# Side-chain swaps in a minibinder against CheD

A phenylalanine on a loop of the target, the probable chemoreceptor glutamine deamidase CheD, lies against two helices of a 92-residue minibinder. Each trial below makes one swap in the binder and compares it with the template, the best design so far. All structures are computed, and effects on binding are predicted from them rather than measured.

Target sequence: MSQAVNVGISDMKIVNVPNGLISYALGSCVGICIIDKAAKIAGMAHIMLPYNNNSDKSNVFKYADTGIDEMIRQMERLGGLRSRMIAKIAGGAKMFDIKGSSTIGNIGERNVAATKETLQKLKIKLFAEDVGLNYGRTITFDSVTGNLTIKSFGKDLKVI

Starting binder: PSKLFLQFKNIMVKLLEKLVELGIITEKTLEERKEWLEGFPGLNKEQIKYVFKNMMDDMYEFISPQSDAKKLKKLKKEMKKRKKEFKKVIKQ

Backbone model:
């Protein structure tokens, strides 16, 4: 991996081989990584919320449904084919225990569910995931190998 | 680690400590987030700006839907204070 391009919250980047993608401080957000090895392109989106229910056009990459859809469309414009694309995802942690609150679904779980539902509807194969739990993640996606490396404090590196 | 990176971590720890004091988050959350901050690699100034924004936005989006109006008001006030403090630090 020659150079890693930063992907911030509510943002998306597509790179050509051999460049990589990195995103820091994934909490309840989900990093969605998609590669088409034959087209030699890889994308990463860092979404914050599950669904664009209010048709927010200011930033489609804030939401799993519109963010994944737009990333796939941009990859297709660069020669990608959905039949060759595979996805790997990480994040969706429960970062906070809220005092005195009974909550219906935490946002991390909802983000993961929306991401999986969207990938399924768009017919993108979900190959691997490292989601949930209670710690933050830094992720690096390698456009040469398709490996997603996950770093978390006090834990061994995980490659999926 | 740079002076800026240590100042960033201190701002985040102060925010988390205040949220525990205000009854918004638990002591368990504070300890887990402190451990996470200690394990961060050395970051340059631009990376620190990205990480701060990500952490603040994630905190708000996770906490706000689970908070009543009183807790939300306290959260917004404290986060605004820490954002101002961060702007001063990043301008040094």
């Amino acid at each position: 991996m020659s150079q890693a391009v930063n992907v911030g919250i509510s943002d998306m980047k597509i790179v050509n081989v051999p460049n990589g993608l990195i995103s820091y401080a994934l909490g309840s957000c989900v990093g969605i990584c998609i590669i088409d090895k034959a087209a030699k392109i890889a994308g990463m989106a860092h979404i914050m919320l599950p669904y664009n229910n209010n048709s927010d056009k200011s930033n489609v990459f804030k939401y799993a449904d519109t963010g994944i859809d737009e990333m796939i469309r941009q990859m297709e414009r660069l020669g990608g084919l959905r039949s060759r694309m595979i996805a790997k995802i990480a994040g969706g942690a429960k970062m906070f225990d809220i005092k005195g609150s009974s909550t219906i679904g935490n946002i991390g779980e909802r983000n993961v569910a929306a991401t999986k539902e969207t990938l399924q509807k768009l017919k993108i194969k979900l190959f691997a995931e490292d989601v949930g739990l209670n710690y933050g993640r830094t992720i690096t996606f390698d456009s040469v190998t398709g490996n997603l490396t996950i770093k978390s404090f006090g834990k061994d590196l995980k490659v999926i | 680690p740079s002076k800026l990176f240590l100042q960033f971590k201190n701002i985040m720890v102060k925010l988390l400590e205040k949220l525990v004091e205000l009854g918004i988050i638990t002591e368990k959350t504070l300890e887990e987030r402190k451990e996470w901050l200690e394990g961060f690699p050395g970051l340059n100034k631009e990376q620190i700006k990205y990480v701060f924004k990500n952490m603040m936005d994630d905190m708000y989006e996770f906490i706000s839907p689970q908070s009543d109006a009183k807790k939300l008001k306290k959260l917004k006030k404290e986060m605004k204070k820490r954002k101002k403090e961060f702007k001063k630090v990043i301008k040094q």

## Trial 1: Thr29Val

Binder Thr29, in helix 2, rests on target Phe96 and hydrogen-bonds to the backbone of Asp97. Should Thr29Val be considered a gain-of-binding variant?

Result: No, it is predicted to lose binding, and Thr29 stays. The model finds no reliable bound arrangement. Valine has a similar shape but no hydroxyl, so the missing hydrogen bond is the likely cause.

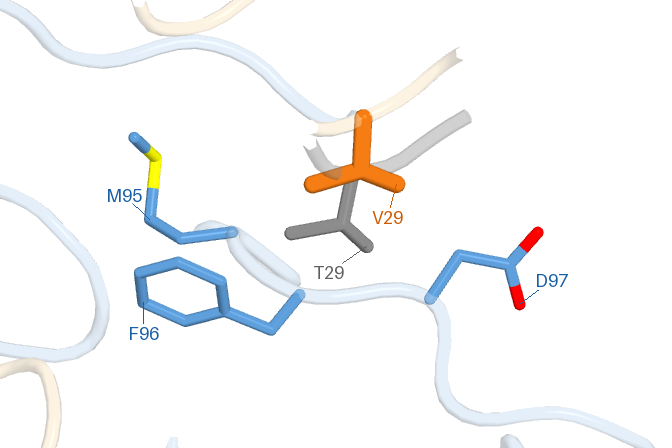
Thr29Val, with the old side chain gray, the new one orange, and target Met95, Phe96 and Asp97 blue. Dashes in these pictures mark polar contacts in a single prediction; a bond that most other predictions lack is treated as absent in the text.

## Trial 2: Gly39Glu

Binder Gly39, in helix 2, only grazes target Phe153. In which direction does Gly39Glu shift affinity?

Result: Upward; predicted affinity rises sharply, and this variant becomes the template. Glutamate lies against target Lys151, Ser152 and Phe153 and hydrogen-bonds to the Phe153 backbone, while binder Met55 gains contact with target Ala25. The side chain probably helps by engaging a loop that glycine hardly reaches.

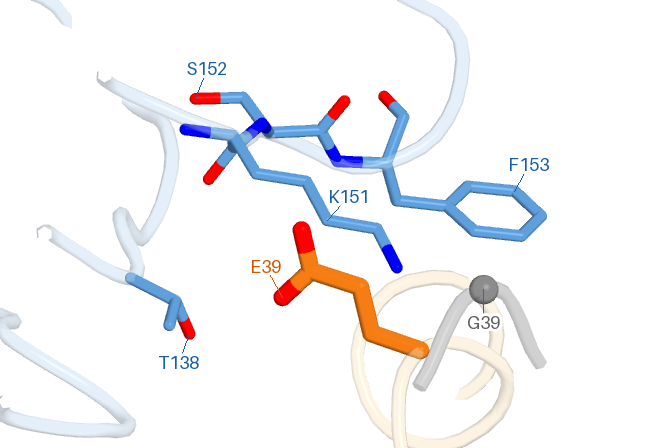
Gly39Glu with target Thr138, Lys151, Ser152 and Phe153.

## Trial 3: Asp58Thr

Binder Asp58, in helix 3, sits against target Gly27 and Ser28, hydrogen-bonding to the serine's backbone and side chain. Is Asp58Thr likely to harm binding?

Result: Yes, severe harm is predicted, so Asp58 stays. Threonine only brushes target Ile9, Cys29 and Met48. Binder Arg33 also loses its hydrogen bond to target Asn134, and binder Phe62 its contact with target Ile98. A short, neutral side chain apparently cannot replace the carboxylate.

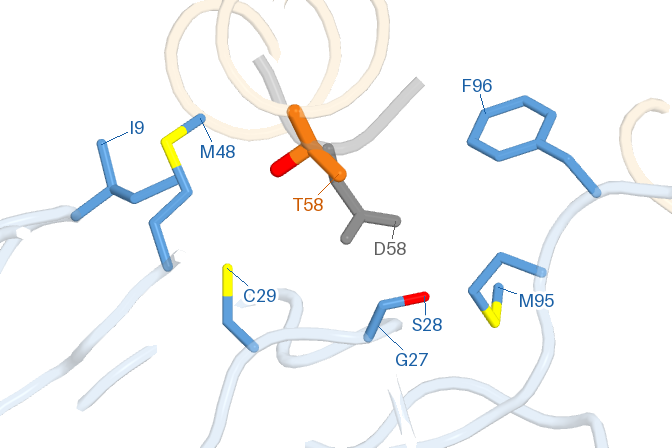
Asp58Thr with target Ile9, Gly27, Ser28, Cys29 and Met48.

## Trial 4: Ile25Tyr

Binder Ile25, in a loop, lightly touches the target stretch from Phe96 to Lys99. True or false: with Ile25Tyr, the binder no longer binds as well as the template?

Result: True, it is predicted to bind far less well, and the swap is dropped. No dependable complex emerges. The ring may be too bulky here, though isoleucine's faint contacts do not explain so large a loss.

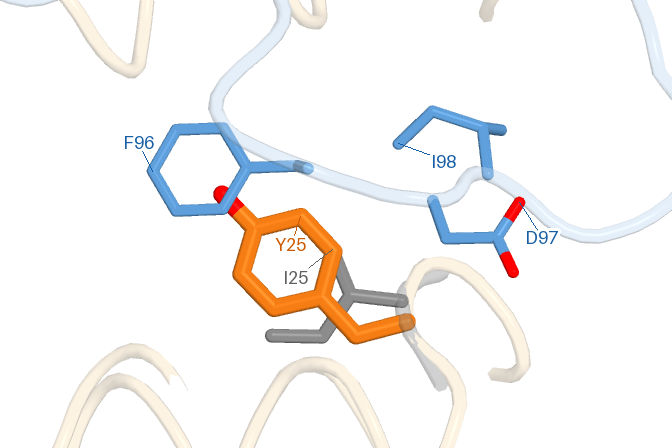
Ile25Tyr with target Phe96, Asp97 and Ile98.

## Trial 5: Val51Met

Binder Val51, in helix 3, leans on target Tyr24. True or false: the Val51Met variant binds less tightly than the template?

Result: True, modelled binding is much weaker, and Val51 remains. The binder's placement becomes uncertain. Both side chains are hydrophobic, which suggests that methionine is too long for the space beside the tyrosine.

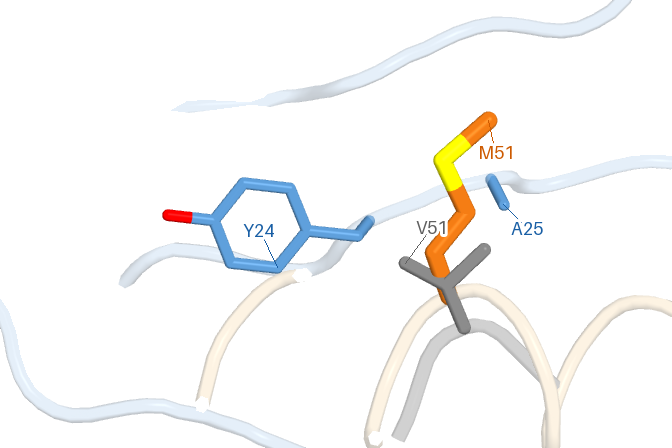
Val51Met with target Tyr24 and Ala25.

## Trial 6: Asp58Asn

Asp58Asn puts an amide in place of the binder carboxylate that hydrogen-bonds to target Ser28. Is that good or bad for binding?

Result: Very bad, by prediction, so the template is unchanged. The model cannot settle on a complex. Asparagine nearly matches aspartate in size, so this target loop probably needs the negative charge or both acceptor oxygens.

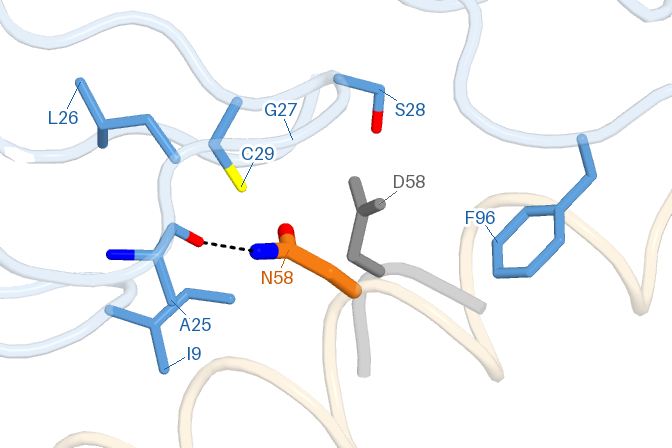
Asp58Asn with the target loop from Ala25 to Cys29.

## Trial 7: Glu61Asp

Binder Glu61, in helix 3, lies against target Met48. Should Glu61Asp be considered a gain-of-binding variant?

Result: No, a large loss is predicted, and Glu61 stays. No trustworthy docking results. The charge is preserved, so aspartate's shorter reach or its poorer fit in helices may be responsible.

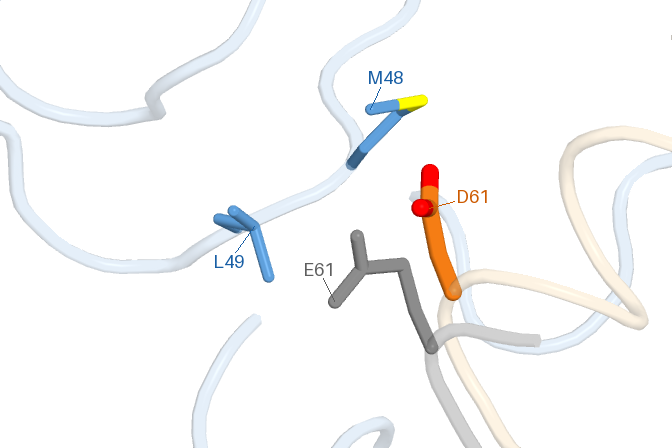
Glu61Asp with target Met48 and Leu49.

## Trial 8: Ile63Tyr

Binder Ile63, in helix 3, makes glancing contact with target Ile98. Which way does Ile63Tyr shift affinity?

Result: Downward; computed affinity drops steeply, and the swap is set aside. The bound position is left in doubt. A large ring might crowd the target loop, but the original light contact offers little explanation.

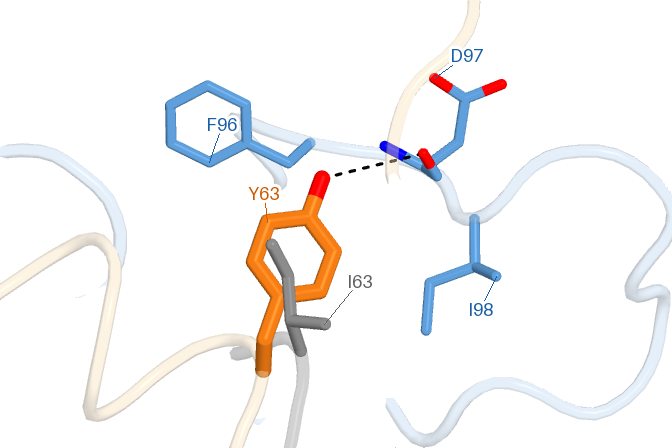
Ile63Tyr with target Phe96, Asp97 and Ile98.

## Trial 9: Phe40Glu

Binder Phe40, in the loop after helix 2, covers target Ala25. Is Phe40Glu likely to be harmful?

Result: Yes, it is predicted to weaken binding, so Phe40 remains. Glutamate just skims target Thr138. Binder Trp36 gains contact with target Phe153, but binder Glu39 loses its hydrogen bond there, and binder Met55 leaves target Ala25. A charge probably suits this nonpolar patch poorly.

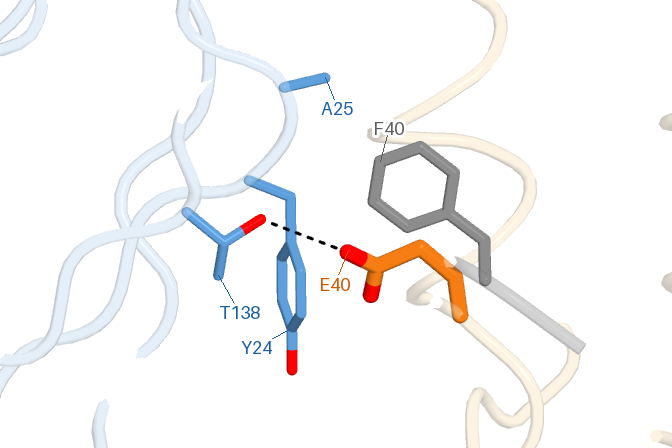
Phe40Glu with target Tyr24, Ala25 and Thr138.

## Trial 10: Met55Ile

Binder Met55, in helix 3, also touches target Ala25. True or false: with Met55Ile, the binder no longer binds as well as the template?

Result: False; it is expected to bind about as well, and without a gain the template keeps Met55. Isoleucine still meets target Ala25, although binder Glu39 loses its hydrogen bond to target Phe153. A hydrophobic side chain of similar volume seems sufficient.

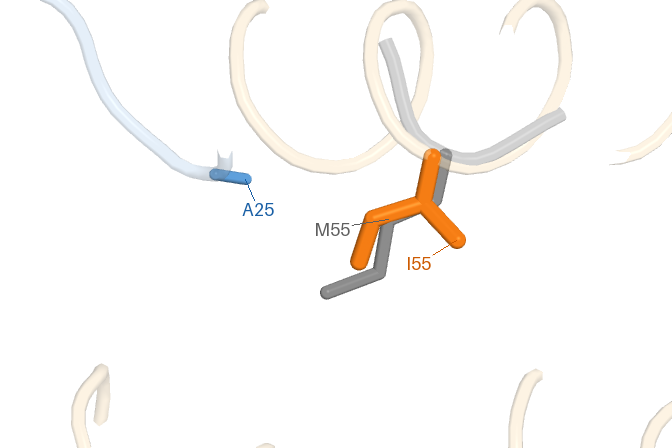
Met55Ile with target Ala25.

## Trial 11: Asp58Leu

Asp58Leu places a hydrocarbon where the binder's aspartate meets target Gly27 and Ser28. True or false: this variant binds less tightly than the template?

Result: True, predicted binding is far weaker, and Asp58 is retained. No convincing complex forms in the model. Leucine's side chain cannot hydrogen-bond, and together with threonine and asparagine it points to a need for the carboxylate.

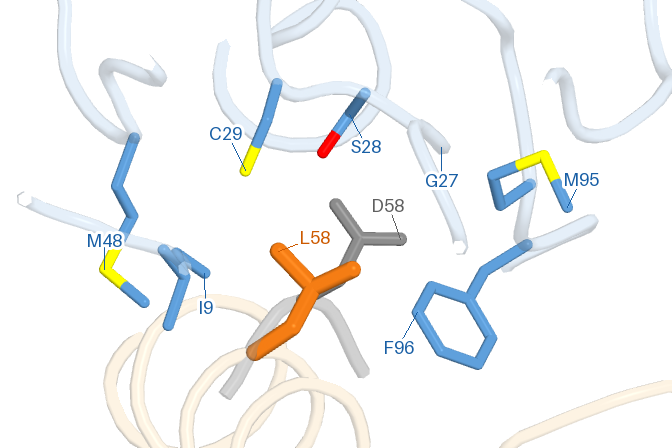
Asp58Leu with target Gly27, Ser28 and Cys29.

## Trial 12: Thr29Ser

Thr29Ser removes a methyl group from the binder residue that touches target Phe96 and hydrogen-bonds to the Asp97 backbone. Is that good or bad for binding?

Result: Good; predicted binding improves, and Ser29 joins the template. Serine keeps both interactions, while binder Ile25 settles onto target Phe96 and binder Asp58 onto target Cys29. Given the valine result, the hydroxyl appears to matter, and shedding the methyl may allow a closer fit.

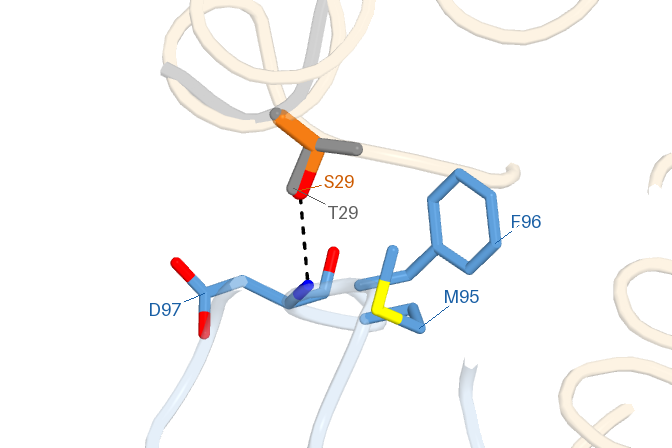
Thr29Ser with target Met95, Phe96 and Asp97.

## Trial 13: Trp36His

Binder Trp36, in helix 2, spans target Ala25, Leu26, Met95 and Gly136. Should Trp36His be considered a gain-of-binding variant?

Result: No, it loses binding in the prediction, and Trp36 stays. Histidine meets target Tyr135 and Phe153 instead. Binder Glu39 gains a hydrogen bond to the target Gly154 backbone, but binder Lys53, Met55 and Asp58 lose contact with target Ile9, Ala25 and Cys29, respectively. The smaller, more polar ring probably cannot bridge the same loops.

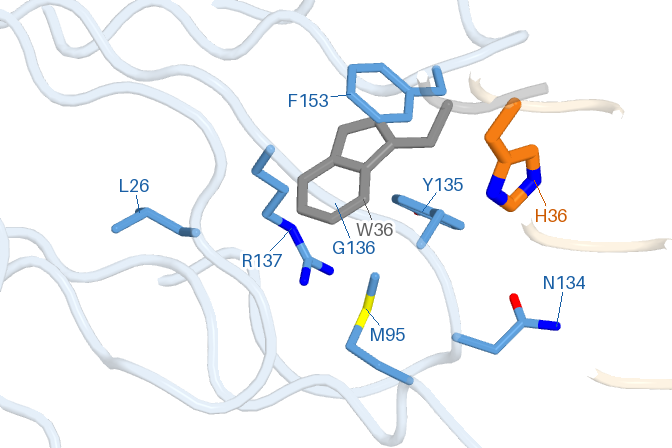
Trp36His with target Leu26, Met95, Tyr135, Gly136 and Phe153.

## Trial 14: Leu43Met

Binder Leu43, in the loop before helix 3, rests against target Tyr24. In which direction does Leu43Met shift affinity?

Result: Downward; affinity is expected to drop, so Leu43 remains. Methionine makes no lasting target contact, and binder Asp58 parts from target Cys29. Branched leucine may sit on the ring more steadily than flexible methionine.

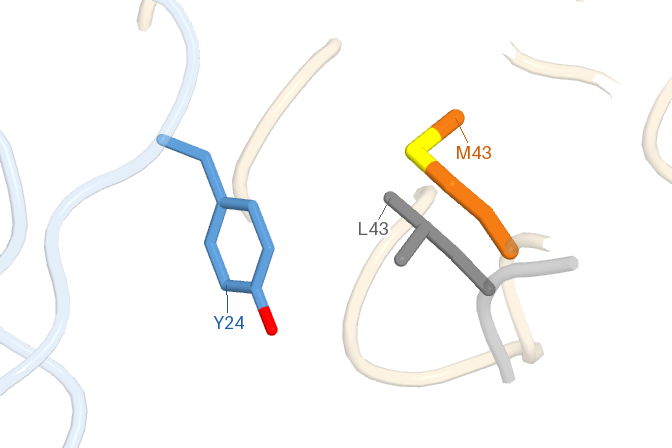
Leu43Met with target Tyr24.

## Trial 15: Met55Phe

Met55Phe introduces an aromatic ring where the binder's methionine contacts target Ala25. Is it likely to harm binding?

Result: Yes, the predicted loss is large, and Met55 stays. Phenylalanine contacts target Phe96 instead, while binder Asp57 loses contact with target Ile9 and binder Asp58 with target Cys29. Since isoleucine is tolerated, the ring's extra bulk may displace helix 3.

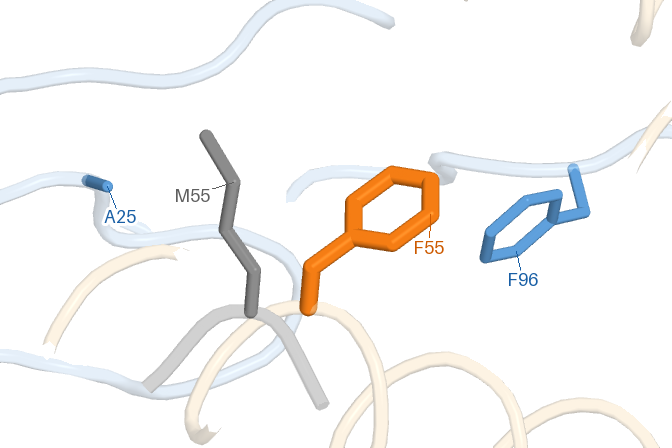
Met55Phe with target Ala25 and Phe96.

## Trial 16: Ser67Ile

Binder Ser67, in the loop after helix 3, has no consistent target contact. True or false: with Ser67Ile, the binder no longer binds as well as the template?

Result: False; it is predicted to bind better, and Ile67 is carried forward. Isoleucine only grazes target Ile98, while binder Leu16, in helix 1, gains contact with target Phe96. The benefit may be indirect, as so light a touch hardly explains it.

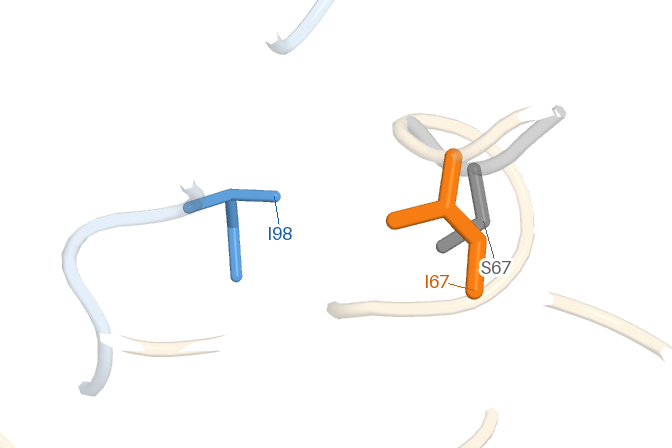
Ser67Ile with target Ile98.

## Which design ranks highest?

The best design combines Gly39Glu, Thr29Ser and Ser67Ile. It is predicted to bind far better than the start, with a confidently modelled interface.

Final binder: PSKLFLQFKNIMVKLLEKLVELGIITEKSLEERKEWLEEFPGLNKEQIKYVFKNMMDDMYEFISPQIDAKKLKKLKKEMKKRKKEFKKVIKQ

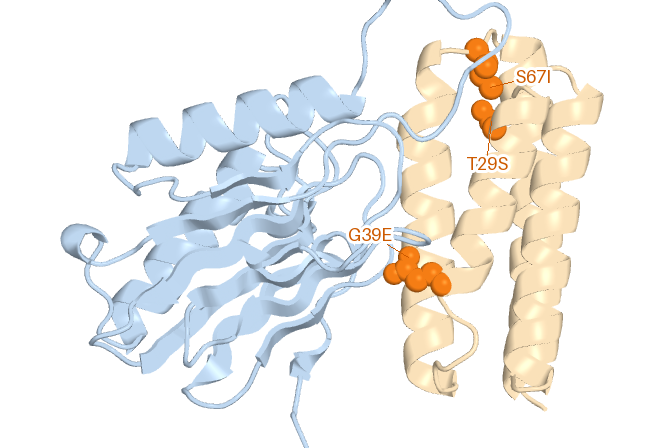
The whole final complex, with the target pale blue, the binder pale orange and the side chains that differ from the start as orange spheres.

## What does this target want from a binder?

The predictions favor precise polar contacts with the target's loops. Binder position 58 calls for aspartate against target Ser28 and Cys29, and position 29 for a small hydroxyl side chain beside the target Asp97 backbone. Glutamate suits position 39, where in the final model it touches target Phe153 and hydrogen-bonds to Thr138, and position 61, beside target Met48.

Around these, the models favor well-fitted hydrophobic side chains: binder Leu43 and Val51 on target Tyr24, binder Trp36, Phe40 and methionine or isoleucine at 55 on target Ala25, and isoleucines at 25, 63 and 67 near target Phe96 and Ile98.

The predictions argue against neutral replacements at binder position 58, losing the hydroxyl at 29, shortening 61, shrinking the ring at 36 or putting an acid at 40. They also disfavor methionine at 43 or 51 and aromatic bulk at 25, 55 or 63.